The target is a pentapeptide repeat-containing protein from a Terriglobia bacterium, possibly a single domain of it: MADNEHFELLMRDVDAWNRWREEHPKEKPDLAYAVMRGANLTLANLSWAQLREADLVLANLRGADLRHADLSGANLIGARLMGVDLAHANICGADLSTAEDLTEEQLRETRGDAFTKLPDELHAPENWASKNPKRRSMPKND

The starting design is a 74-residue minibinder: SLIEEIKALVAEGMRPGVSAERKREIKDRMRRAVREAEKRKRPAGPIEHNMRFLIRNVDDPADLLELLAKLLAQ

The site lies mainly on target loops, where hydrophobic Leu43, Met82 and Val84 sit among charged Arg62, Asp65, Arg67 and Asp85. The binder's third helix faces Gly63, Arg67 and the stretch from Gly83 to Asp85, while its fourth covers Leu43, Arg62 and Met82. All structures and changes in binding described here are computed, and none has been confirmed by measurement. Each candidate carries one edit to the current lead, initially the starting design, and is compared with it.

## Candidate 1: His49→Asp

Binder His49, in the third helix, rests on target Arg67 and hydrogen-bonds to both Arg67 and Asp85. With aspartate here, predicted binding is greatly reduced, and the edit is dropped. No reliable pose emerges. In this setting, losing the bond to Asp85 and bringing a negative charge near it may outweigh any attraction to Arg67.

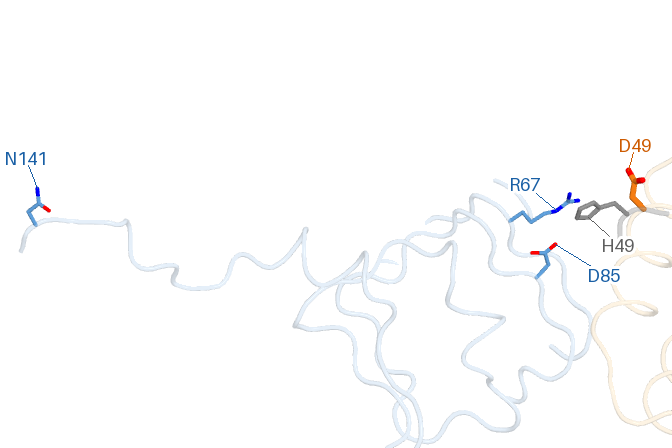
His49→Asp beside target Arg67 and Asp85, with the old side chain in gray, the new one in orange and target residues in blue, as in every close-up. Dashes in these pictures mark polar contacts in a single prediction; some don't hold up in repeat predictions, and the text doesn't count them.

## Candidate 2: Leu71→Phe

Leu71, in the binder's fourth helix, lies against target Leu43. The candidate scores far below the starting design and is discarded. Phenylalanine preserves the hydrophobic character, but the complex cannot be modelled with confidence, so no contact explains the loss.

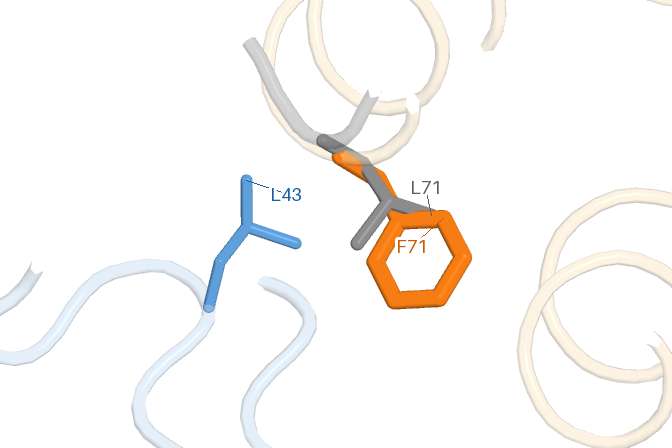
Leu71→Phe beside target Leu43.

## Candidate 3: Arg52→Lys

Arg52, in the third helix, makes no lasting contact with the target. Predicted affinity rises with lysine, and this candidate becomes the current lead. Lys52 keeps the positive charge and likewise has no steady partner, leaving the gain unexplained.

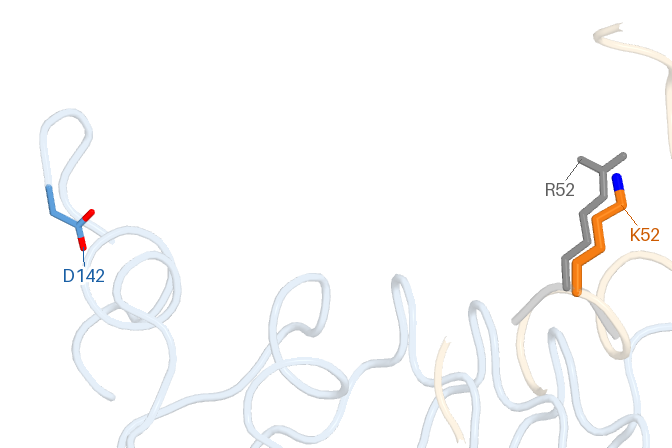
Arg52→Lys shown with target Asp142.

## Candidate 4: Asn50→Arg

Binder Asn50, also in the third helix, hydrogen-bonds to the backbone of target Gly63. The modelled interface improves, and the edit is kept. Arg50 bonds to the backbone of both Leu43 and Gly63, probably helped by its greater reach and several hydrogen-bond donors. Meanwhile, binder His49 loses its packing on Arg67 and its bond to Asp85.

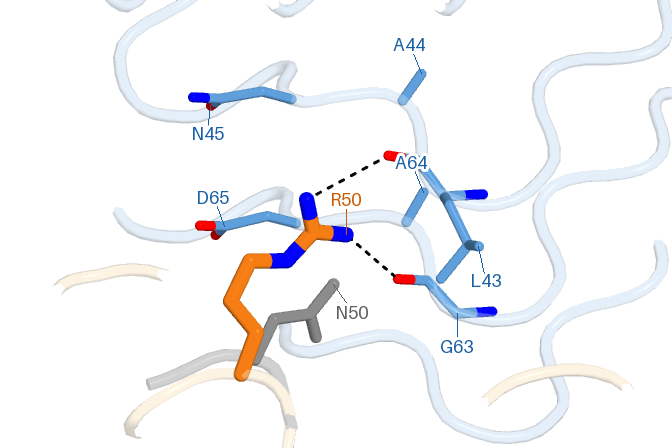
Asn50→Arg among target Leu43, Gly63 and Asp65.

## Candidate 5: Leu71→Phe

This edit returns on a lead containing Lys52 and Arg50, where Leu71 still touches target Leu43. Predicted binding is essentially unchanged, so leucine stays. Phe71 also lies on Leu43, and binder Arg50 gains contact with Asp65. The ring offers no evident advantage, though its earlier penalty seems to depend on the surrounding sequence.

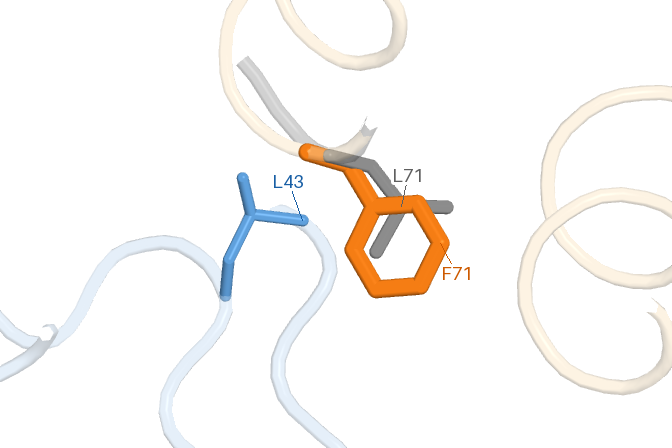
Leu71→Phe next to target Leu43.

## Candidate 6: Lys70→Tyr

Lys70, in the fourth helix, only grazes target Leu43 in the current lead. The tyrosine candidate is far inferior by the score and is set aside. Tyr70 does settle against Leu43, and binder Arg50 against Asp65, so the contacts do not account for the decline. Added packing need not mean better predicted binding.

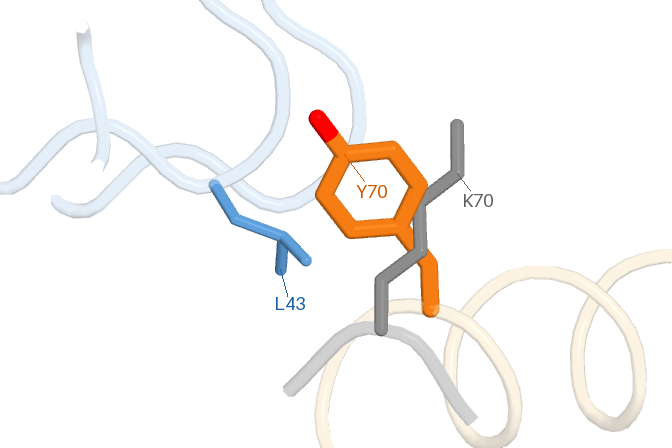
Lys70→Tyr beside target Leu43.

## Candidate 7: Arg50→Asp

Binder Arg50 hydrogen-bonds to the target backbone at Leu43 and Gly63. Predicted affinity falls sharply with aspartate, and arginine is retained. The model finds no dependable placement. A short carboxylate cannot donate bonds to backbone carbonyls and would probably be repelled by target Asp65.

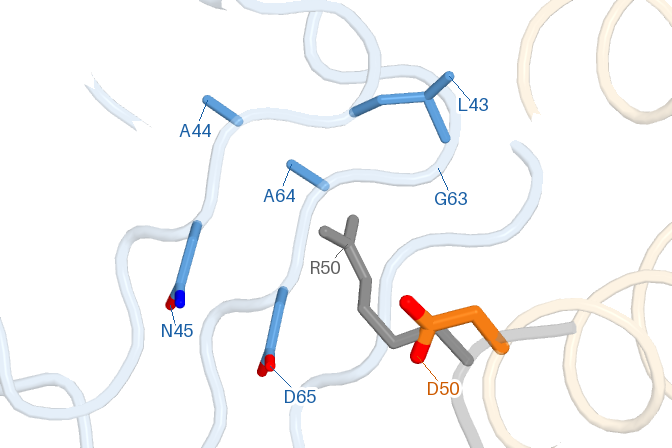
Arg50→Asp among target Leu43, Gly63 and Asp65.

## Candidate 8: Arg50→Tyr

Tyrosine now replaces the same arginine, with its backbone bonds to target Leu43 and Gly63. The modelled interface deteriorates severely, leaving the lead as it is. Again the pose is uncertain. Length alone seems insufficient, since a rigid ring with one hydroxyl lacks arginine's flexibility, charge and multiple donors.

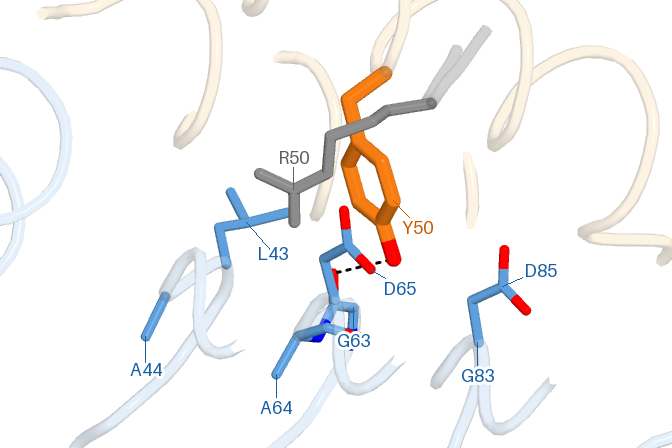
Arg50→Tyr near target Leu43, Gly63, Asp65 and Asp85.

## Candidate 9: Asp63→Leu

Binder Asp63, in the fourth helix, forms a salt bridge with target Arg62 and touches Met82. This candidate scores well below the current lead and is rejected. Leu63 contacts both residues but cannot pair charges. Binder Glu66 also loses its bridge to Arg62, and Leu67 its packing on Arg62 and Met82, suggesting that the aspartate helps seat this whole stretch of helix.

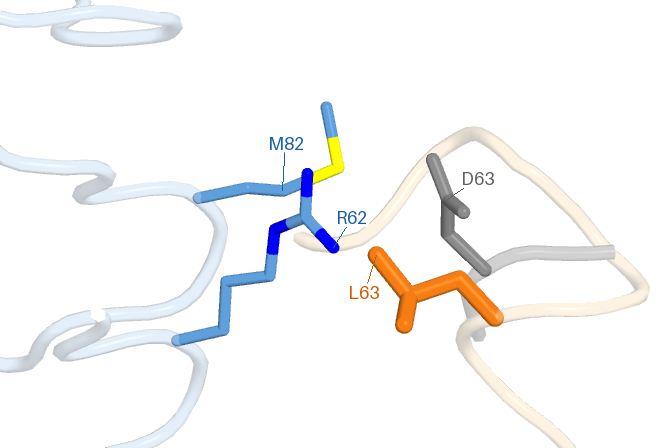
Asp63→Leu beside target Arg62 and Met82.

## Candidate 10: Pro46→Trp

Pro46, in the binder's third helix, has no persistent target contact. Predicted binding is improved by tryptophan, which is carried forward. Trp46 lies against target Asn18, Asn45 and Asp65 and hydrogen-bonds to Asp65. Binder His49 regains its packing on Arg67, while Arg50 comes against Asp65 and releases the Leu43 backbone. The indole probably suits this polar patch because it combines a broad face with a hydrogen-bond donor.

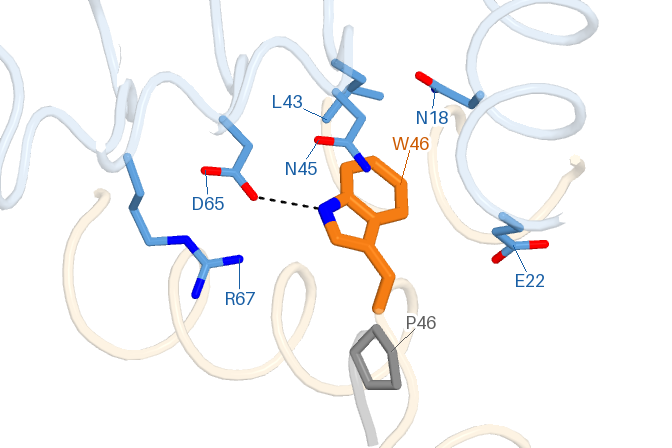
Pro46→Trp near target Asn18, Asn45 and Asp65.

## Candidate 11: Trp46→Thr

Threonine replaces the binder tryptophan that covers target Asn18, Asn45 and Asp65. Predicted affinity falls steeply, so Trp46 remains. Thr46 holds no steady contact, although Arg50 recovers its bond to the Leu43 backbone. Like proline, threonine appears too small to reach the patch, which suggests that the earlier gain comes from the indole more than from removing proline.

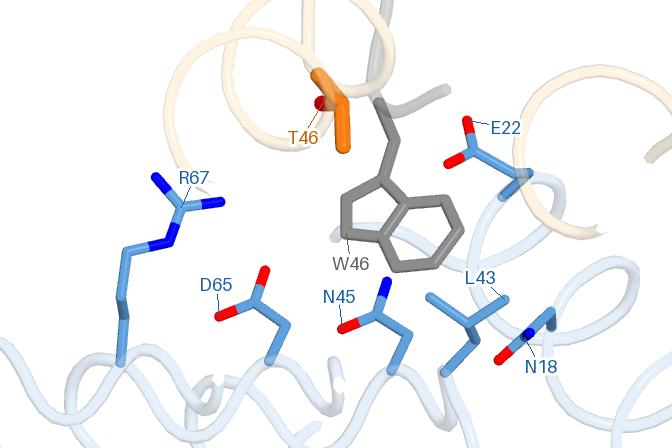
Trp46→Thr near target Asn18, Asn45 and Asp65.

## Candidate 12: Leu67→Lys

Binder Leu67, in the fourth helix, nestles against target Leu43, Arg62 and Met82. With lysine, the modelled interface deteriorates markedly, and the edit is abandoned. No trustworthy pose is obtained. The likely cost is a positive charge placed between hydrophobic side chains and next to Arg62.

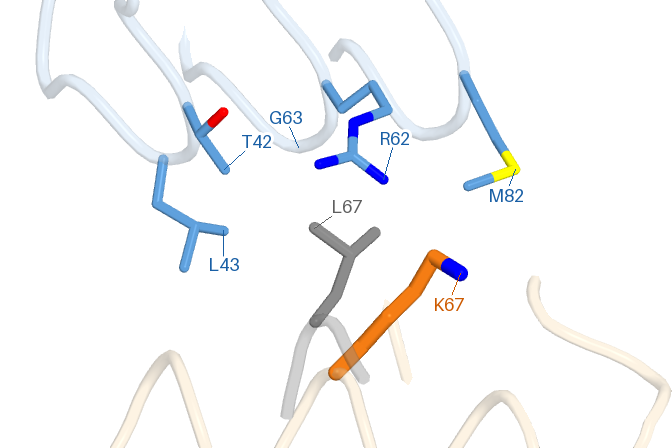
Leu67→Lys among target Leu43, Arg62 and Met82.

## Candidate 13: Leu67→Arg

Arginine takes the place of the same leucine, which contacts target Leu43, Arg62 and Met82. The candidate is much inferior by the score, and Leu67 is preserved. This complex also lacks a credible arrangement. Both basic replacements point toward a position that prefers an uncharged, hydrophobic side chain.

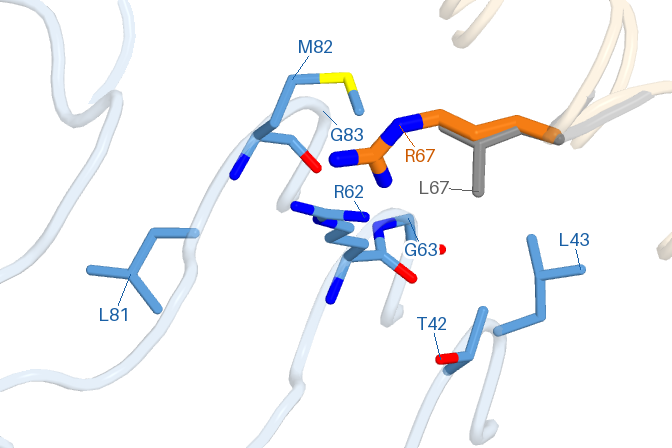
Leu67→Arg, laid onto the current lead's pose, among target Leu43, Arg62 and Met82.

## Candidate 14: Arg50→Leu

In the current lead, binder Arg50 bonds to the target backbone at Gly63 and Gly83 and rests on Asp65. Predicted binding is reduced with leucine, and the lead stands. Leu50 merely brushes Leu43, Gly63 and Asp65. Its side chain cannot form hydrogen bonds, consistent with a preference here for a long, positively charged donor.

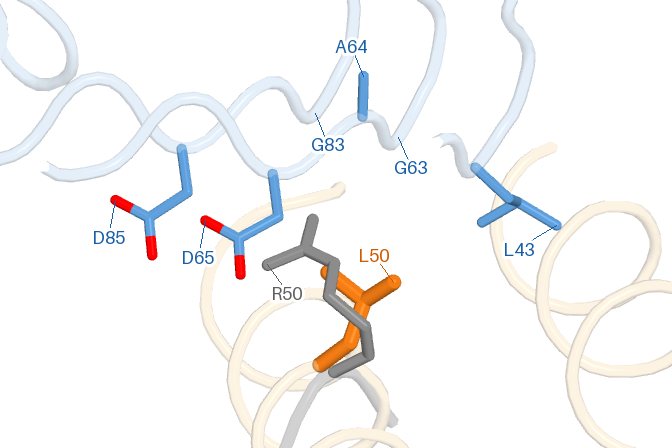
Arg50→Leu near target Leu43, Gly63, Asp65 and Gly83.

## Candidate 15: His49→Asp

The first edit recurs on a binder carrying Trp46, Arg50 and Lys52, in which His49 only leans on target Arg67. Predicted affinity rises, and the candidate becomes the current lead. Asp49 forms a salt bridge with Arg67, although binder Trp46 loses packing on Asp65 and Leu54 on Gly83. The reversal may arise because histidine no longer has a bond to Asp85 to lose, and neighboring Arg50 can offset the added negative charge. No candidate isolates which earlier edit is responsible.

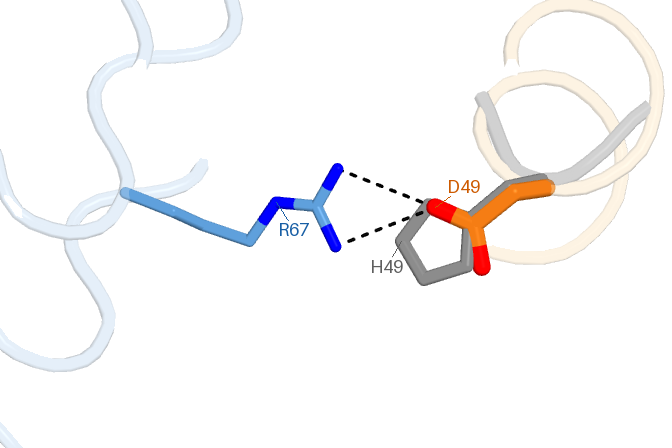
His49→Asp beside target Arg67.

## Candidate 16: Asp49→Trp

Binder Asp49 is paired by charge with target Arg67. Tryptophan in its place scores far below the current lead and is not adopted. Trp49 packs against Arg67 without a salt bridge. Binder Arg50 loses its own bridge to Asp65, moving away from the like charge of Arg67 and bonding to the Gly63 and Ala64 backbone, while Trp46 regains packing on Asp65. These gains apparently cannot replace the two charge pairs.

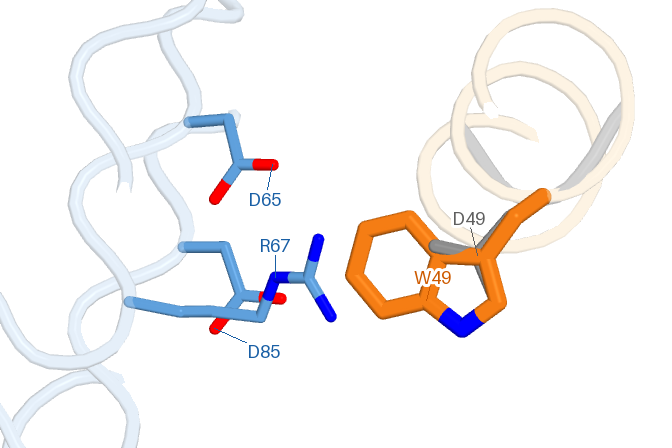
Asp49→Trp near target Asp65, Arg67 and Asp85.

## Candidate 17: Val58→Ile

Val58, in the loop between the binder's third and fourth helices, touches target Met82. Predicted binding stays about level with isoleucine, and valine is kept. Ile58 contacts Gly83 as well as Met82, so the extra carbon seems to fit without adding much.

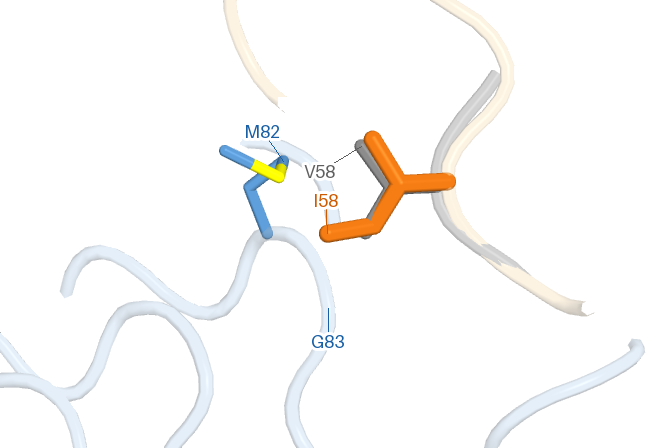
Val58→Ile beside target Met82 and Gly83.

## The final design and the target's preferences

Candidate 15 is the best design overall, combining Pro46→Trp, His49→Asp, Asn50→Arg and Arg52→Lys: SLIEEIKALVAEGMRPGVSAERKREIKDRMRRAVREAEKRKRPAGWIEDRMKFLIRNVDDPADLLELLAKLLAQ

It scores far above the starting design, and its interface is modelled with confidence. Here Arg50 forms salt bridges with target Asp65 and Asp85, though it also lies close to positively charged Arg67. At the binder's end, Gln74 touches target Asp15.

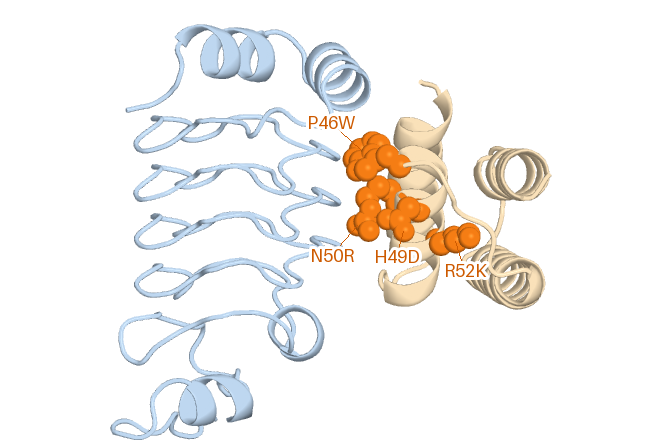
The final complex, with the target in pale blue, the binder in pale orange and the side chains that differ from the start as orange spheres.

On the third helix, the predictions favor tryptophan at 46 to cover target Asn18 and Asn45 and bond to Asp65, and arginine at 50 to engage the acidic residues and nearby backbone. Aspartate at 49 suits target Arg67, but is favored only with the other retained edits in place. Lysine is preferred to arginine at 52, for no visible reason. Phe53 covers target Val84 and Asp85, though no alternative is tested.

On the fourth helix, they favor leucine at 67 against target Leu43, Arg62 and Met82, with aspartate at 63 and the untested Glu66 supplying negative charge near Arg62. Valine at 58 and leucine at 71 suffice for the contacts with Met82 and Leu43, where larger replacements bring no predicted gain.

The predictions argue against a small residue at 46, tryptophan at 49, aspartate, tyrosine or leucine at 50, leucine at 63, positive charge at 67 and tyrosine at 70. Overall, they favor matched charges around the target's aspartates and arginines, with compact hydrophobic packing over Leu43 and Met82.